# Nanobody swaps against a DUF86 domain-containing protein

The nanobody covered a mostly helical surface of a DUF86 domain-containing protein from Micrococcales. Alanines, a proline and a leucine made much of this patch nonpolar, while aspartates lay to one side, one of them in a neighbouring loop.

Target sequence: MSTAEREARIDANLAAIELHLQECVSVAARGEDAFFGSDFVYRYAAYAALIQVGNAVKDLPDEYRAAHPDVRWRALSRTRDKVGHSYGNTIDWRIIWVAVVNDIPDDLAAVTAIRAGRG

Starting nanobody: QVQLQESGGGLVQPGGSLRLSCAASGFTFSISLEYWVRQAPEKGLEWVSTIRQRRNRTYYADSVKGRFTVSRDNAKNTLYLQMNSLKPEDAAQYYCAKVVIDRGGTIYDYRGQGTQVTVSS

Folding the sequences together gives this model.
Amino acid sequence: MSTAEREARIDANLAAIELHLQECVSVAARGEDAFFGSDFVYRYAAYAALIQVGNAVKDLPDEYRAAHPDVRWRALSRTRDKVGHSYGNTIDWRIIWVAVVNDIPDDLAAVTAIRAGRG
Amino acid sequence: QVQLQESGGGLVQPGGSLRLSCAASGFTFSISLEYWVRQAPEKGLEWVSTIRQRRNRTYYADSVKGRFTVSRDNAKNTLYLQMNSLKPEDAAQYYCAKVVIDRGGTIYDYRGQGTQVTVSS
Repeated sequence: MSTAEREARIDANLAAIELHLQECVSVAARGEDAFFGSDFVYRYAAYAALIQVGNAVKDLPDEYRAAHPDVRWRALSRTRDKVGHSYGNTIDWRIIWVAVVNDIPDDLAAVTAIRAGRG
Repeated sequence: QVQLQESGGGLVQPGGSLRLSCAASGFTFSISLEYWVRQAPEKGLEWVSTIRQRRNRTYYADSVKGRFTVSRDNAKNTLYLQMNSLKPEDAAQYYCAKVVIDRGGTIYDYRGQGTQVTVSS
């Protein structure tokens, strides 16, 4: 893989991470009542977005993640593992809600900063 | 109106030091993180350092680790970059930036006009 191809793949994965983190933040901005209400769409939007974030994080080269410790790469990939591998067919929506309110906004900001520094 | 203003750039000899400042005004809500980037002639932007307000953690690019220190004075709403042991390859336009997420979930990435750092013998 050429240097240009590697950098383009990194850029594509970072763009995907930013997009899907933004989706989580948008869901959180609708509020807790909407998230836990009768409309399932918000919960599953956050769920799908977190899976996509984790997939894109795992596709980043190990050395790239090590060089950018300001992003919580391990936490982001482990969140995907938790939400993607729920045994017994029960998703713990409280874990997802806590993440999108308390942690994911900081992660979005960090990825945005990294992308701004790659231009 | 949100504004970021860098200062403290200039000409320094190799091995010298500079302290960059970034004064912020017009911000009325929590700032998620602050960072420094730099741009040398005919090069892209390069991330230099980040400070995360929530956890008060600092991060550095490998090229500046051990030589640069990012810090914040909350009372003055000012971000600093202390640059020691400067090398010719540190010469660049330095920009401070802030990422903010508003109550509606919209992300904003503000960047100042920059301040020039020149390193020459």

All structures and effects on binding came from computational prediction, and none was measured. Residues are numbered sequentially along each chain, without an antibody numbering scheme.

## 1. Asp109Asn

In the starting nanobody, CDR3 residue Asp109 rested against target Thr112. Swapping it for asparagine was predicted to improve binding, and this design became the current lead. Asn109 kept the same contact, so the benefit may have come from removing a charge that is costly to shield from water.

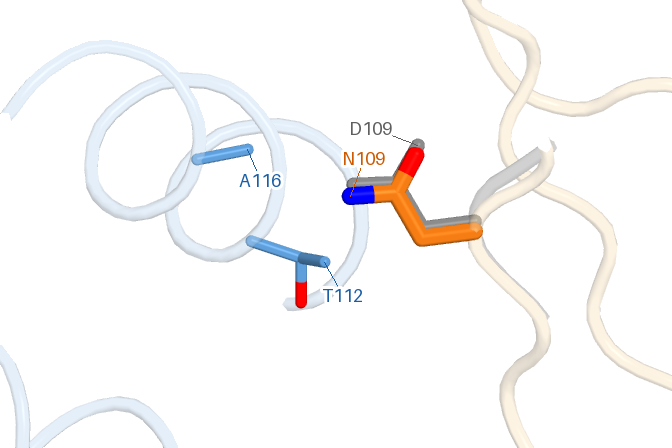
Asp109Asn, with the old side chain in gray, the new one in orange, and target Thr112 and Ala116 in blue. The close-ups each come from a single predicted structure, whose polar contacts are dashed; the text goes by what most predictions agree on, which may be fewer bonds.

## 2. Ile107Val

Ile107 in CDR3 lay on target Leu108 and Thr112. Valine was expected to enhance affinity and was carried forward. It reached both partners with one carbon fewer, which suggested that a compact branched side chain fitted this spot more comfortably.

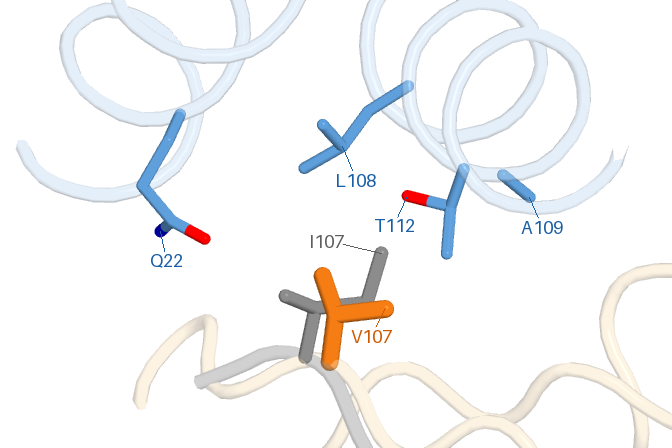
Ile107Val beside target Gln22, Leu108, Ala109 and Thr112.

## 3. Tyr35Trp + Arg54His

Binder Tyr35 touched target Ala113, while Arg54 in CDR2 hydrogen-bonded to the backbone of target Asn102 and formed salt bridges with Asp103 and Asp106. The pair was predicted to weaken binding greatly and was dropped. The variant could not be placed reliably on the target. Tryptophan's bulk or histidine's shorter reach and weaker charge could have been responsible.

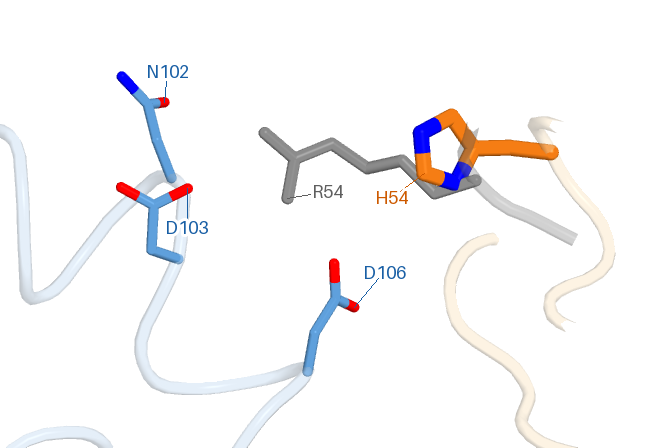
Arg54His, overlaid on the earlier design's pose, with target Asn102, Asp103 and Asp106.

## 4. Arg52Lys

Arg52 in CDR2 hydrogen-bonded to the backbones of target Asp70 and Asp106 and also leaned on the latter. Lysine was expected to help, making this design the current lead. Lys52 retained only the bond to Asp70, so the contacts did not explain the gain. A slimmer cation may simply have been easier to accommodate.

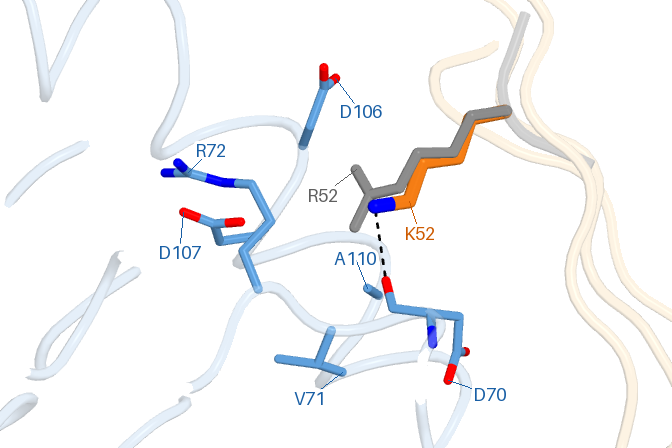
Arg52Lys among target residues including Asp70, Asp106 and Asp107.

## 5. Arg55Asn

The binder's Arg55, also in CDR2, formed a salt bridge with target Asp103. Asparagine was predicted to leave binding about the same, and the lead stood. Asn55 made no stable contact, and binder Thr50 lost its hydrogen bond and packing with target Asp70. The bridge seemed dispensable, perhaps because Arg54 also paired with Asp103.

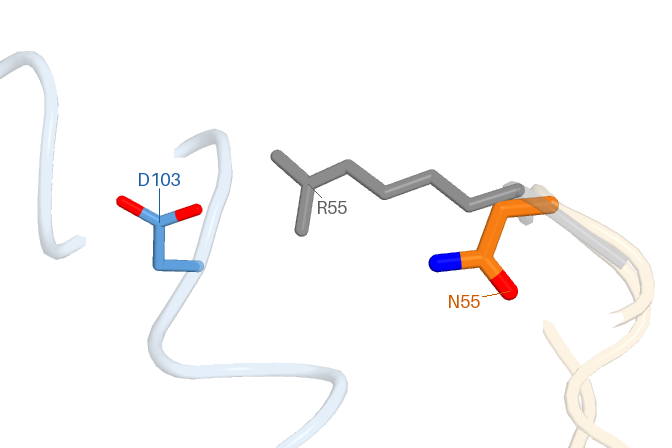
Arg55Asn near target Asp103.

## 6. Gly104Tyr

Gly104 in CDR3 only grazed target Ala29. A tyrosine here was predicted to be harmless but offered no advantage, so it was not kept. Contact with Ala29 remained marginal, suggesting that the ring found little surface to cover.

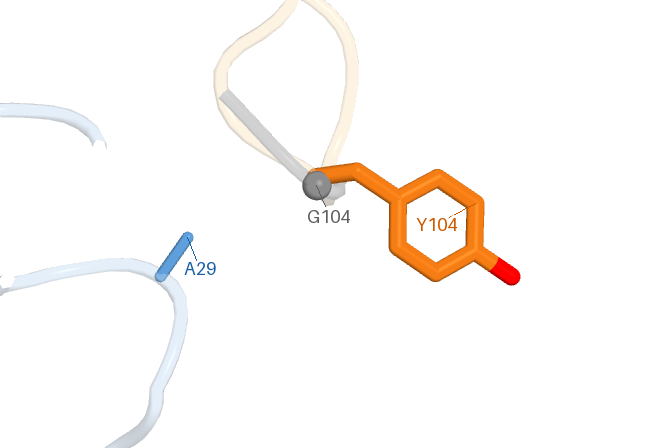
Gly104Tyr with target Ala29.

## 7. Ile101Trp

CDR3 residue Ile101 sat against target Pro105 and Leu108. Tryptophan was expected to reduce affinity sharply, and isoleucine stayed. No dependable binding pose emerged. The indole was probably too large for a nonpolar spot that isoleucine already filled.

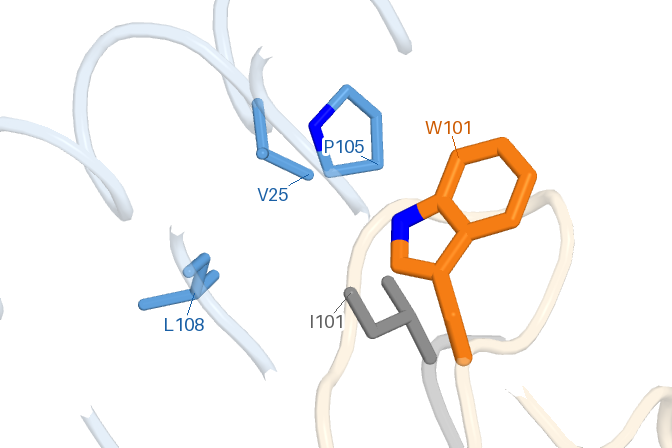
Ile101Trp with target Val25, Pro105 and Leu108.

## 8. Arg55Lys + Tyr59Arg

In CDR2, Arg55 paired with target Asp103, and Tyr59 covered Pro69 and Asp70 of the target loop. Together the swaps were predicted to be very harmful, and neither was adopted. The modelled complex was too uncertain to assign contacts. Since position 55 had tolerated asparagine, losing the aromatic ring against proline was the likelier cause, although neither swap was tried alone.

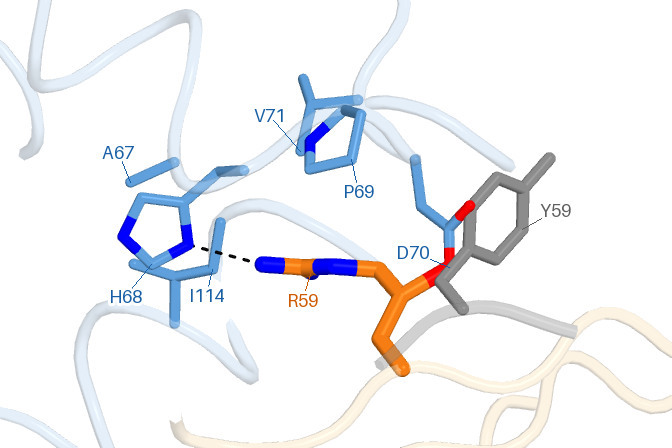
Tyr59Arg beside target residues including His68, Pro69 and Asp70.

## 9. Arg54Lys

Binder Arg54 lay against target Asn102, bonded to its backbone and bridged to Asp103 and Asp106. With lysine, expected affinity hardly changed, and arginine remained in the lead. Lys54 preserved the backbone bond and the Asp106 bridge, while both it and binder Arg55 lacked a bridge to Asp103. A long cation reaching Asn102 and Asp106 appeared sufficient.

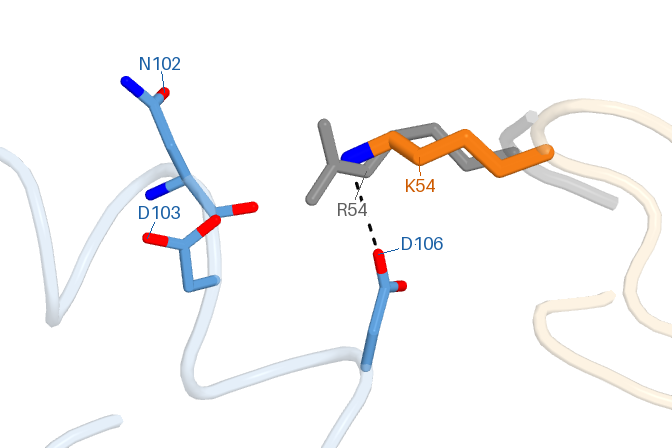
Arg54Lys with target Asn102, Asp103 and Asp106.

## 10. Arg103Met

The binder's Arg103, in CDR3, made only glancing contact with target Ala29. Methionine was expected neither to help nor to hurt and was not retained. It brushed Ala29 just as lightly, so the charge at this peripheral position probably mattered little.

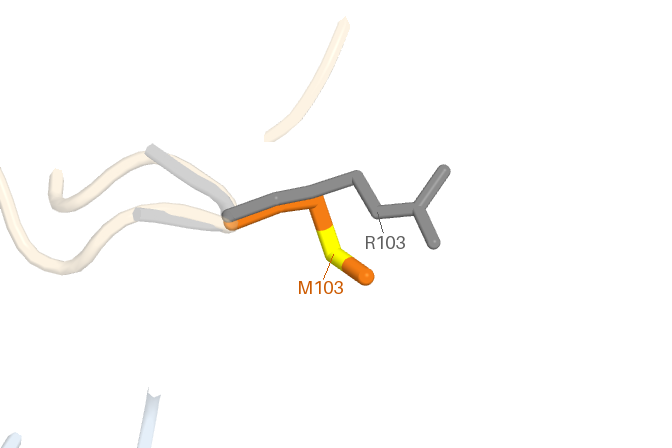
Arg103Met, with no target residue near enough to be drawn.

## 11. Ser32Glu

Ser32 in CDR1 skimmed target Asp106 and Ala109. Predicted binding was much the same with glutamate, leaving the lead unchanged. Glu32 found no lasting partner, binder Arg55 gained packing and a salt bridge with target Asp106, and binder Thr50 lost its hydrogen bond to target Asp70. These shifts may have offset each other.

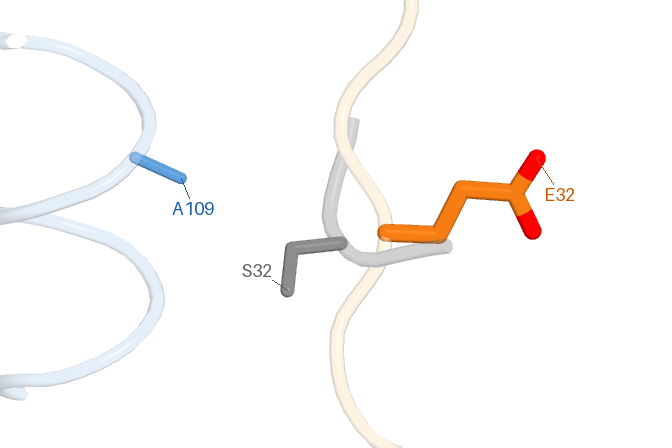
Ser32Glu near target Ala109.

## 12. Leu33Met + Asn109Tyr

Leu33 in CDR1 covered target Ala109 and Ala110, while binder Asn109 now only brushed target Thr112 and Ala116. This combination was predicted to impair binding severely and was discarded. It yielded no trustworthy pose. Methionine may have fitted the alanines poorly, or tyrosine may have crowded the helix, but the two effects could not be separated.

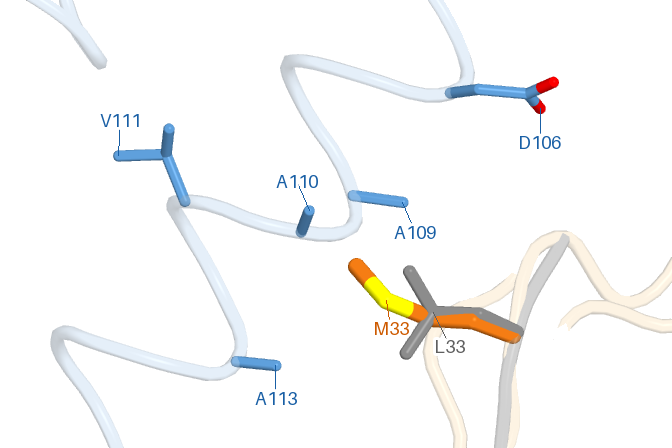
Leu33Met, superimposed on the earlier design's pose, with target residues including Ala109, Ala110 and Ala113.

## 13. Val107Tyr

Binder Val107 contacted target Leu108 and Thr112. Tyrosine was expected to hurt badly, so valine was kept. The variant had no convincing placement on the target. Given that valine had outperformed isoleucine, an aromatic ring most likely exceeded the available room.

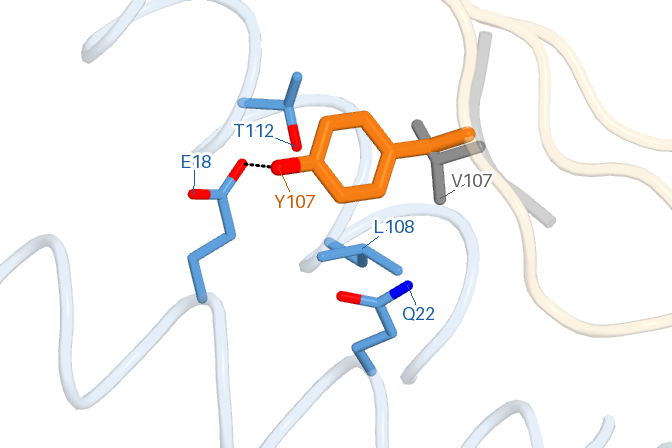
Val107Tyr with target Glu18, Gln22, Leu108 and Thr112.

## 14. Asn56Gly + Val107Ile

Asn56 in CDR2 had no consistent target partner, and binder Val107 rested on target Leu108 and Thr112. The design was predicted to weaken binding and was set aside. Gly56 likewise made no stable contact and Ile107 touched the same pair, but binder Arg55 lost its bridge to target Asp103. A penalty for restoring isoleucine would agree with design 2, though glycine's flexibility could also have contributed.

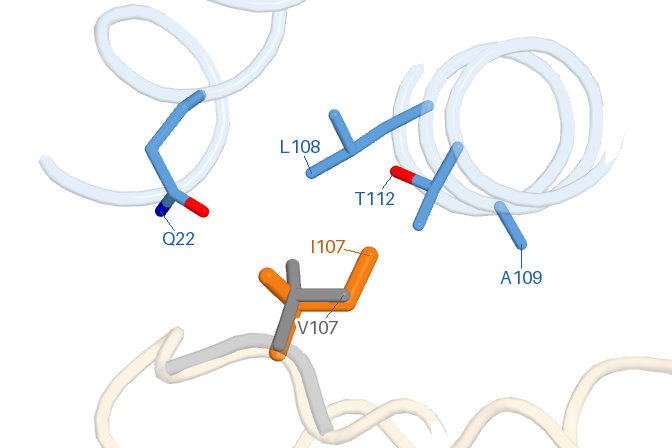
Val107Ile beside target Gln22, Leu108, Ala109 and Thr112.

## 15. Asn109Phe

Binder Asn109 lightly touched target Thr112 and Ala116. Phenylalanine was expected to reduce affinity and did not enter the lead. The ring settled against Ala116 but no longer touched Thr112. Together with design 1, this suggested that a modest, neutral polar group suited the position better than an acid or an aromatic ring.

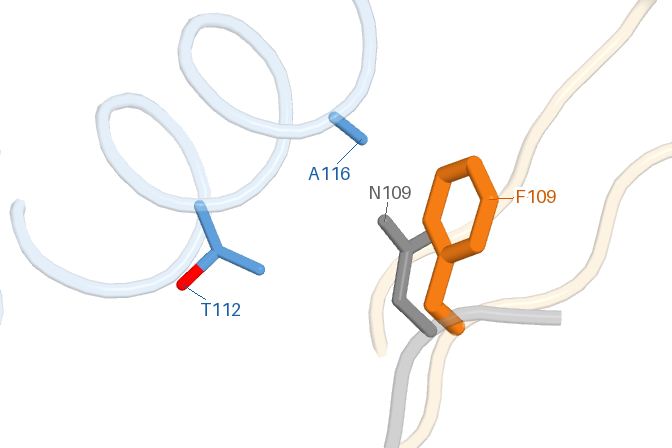
Asn109Phe with target Thr112 and Ala116.

## 16. Ile31His + Arg55Asn

Ile31 in CDR1 had no persistent contact with the target, while binder Arg55 bridged to target Asp103. The two swaps were predicted to strengthen binding, and both entered the lead. His31 lay against target Pro105, and Asn55 gave up the salt bridge. Arg55Asn alone had been neutral in design 5, so the gain probably came from the histidine ring meeting the proline, although His31 was never tried with Arg55.

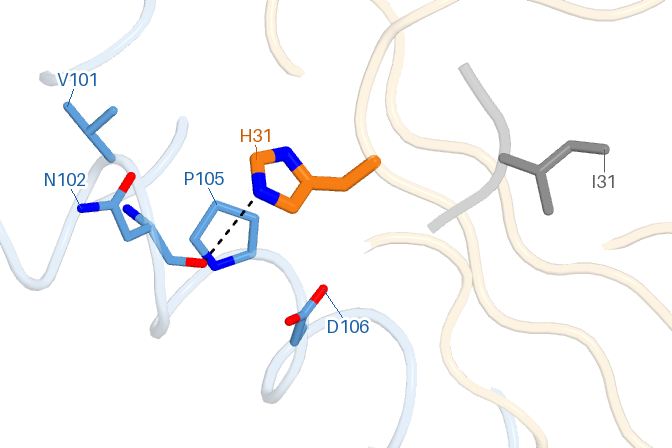
Ile31His, with the old binder overlaid on the new pose, near target Val101, Asn102, Pro105 and Asp106.

## What the target wants from a binder

Design 16 was the best overall and was predicted to bind far better than the starting nanobody. It carried Ile31His + Arg52Lys + Arg55Asn + Ile107Val + Asp109Asn.

Final sequence: QVQLQESGGGLVQPGGSLRLSCAASGFTFSHSLEYWVRQAPEKGLEWVSTIKQRNNRTYYADSVKGRFTVSRDNAKNTLYLQMNSLKPEDAAQYYCAKVVIDRGGTVYNYRGQGTQVTVSS

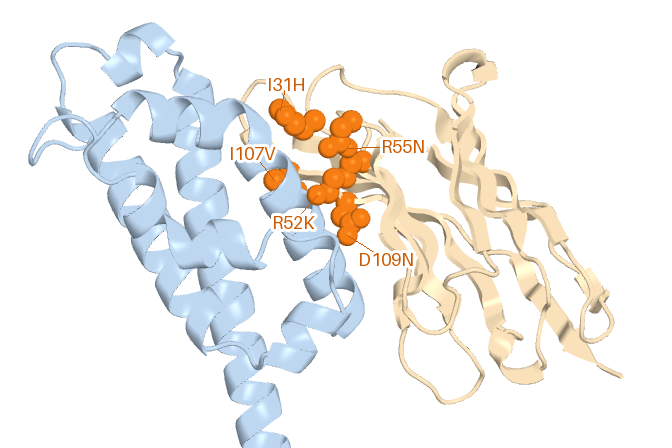
The whole final complex, with the target in pale blue, the binder in pale orange and side chains that differ from the start as orange spheres.

On the nonpolar helix face, the predictions favored compact aliphatic side chains. Binder Leu33, Val99, Ile101 and Val107 together covered target Pro105, Leu108, Ala109, Ala110, Thr112 and Ala113. Rings lay around this core: binder His31 on target Pro105, Tyr35 on Ala113, and Trp47 and Tyr59 on Pro69 and Asp70. At the edges, binder Leu45 met target Gly117, and the backbone of binder Gly105 hydrogen-bonded to target Gln22.

On the acidic side, the predictions favored lysine at binder position 52 and either arginine or lysine at 54, each donating a hydrogen bond to the target backbone, with binder Thr50 also bonding to target Asp70. Neutral asparagine did best at binder position 109, while the single swaps at 32, 55, 103 and 104 made little difference.

The predictions argued against large aromatics at binder positions 101, 107 and 109. Swaps at 33, 35 and 59 appeared only in pairs expected to be very harmful, so keeping those residues is prudent, although their individual importance remained unresolved.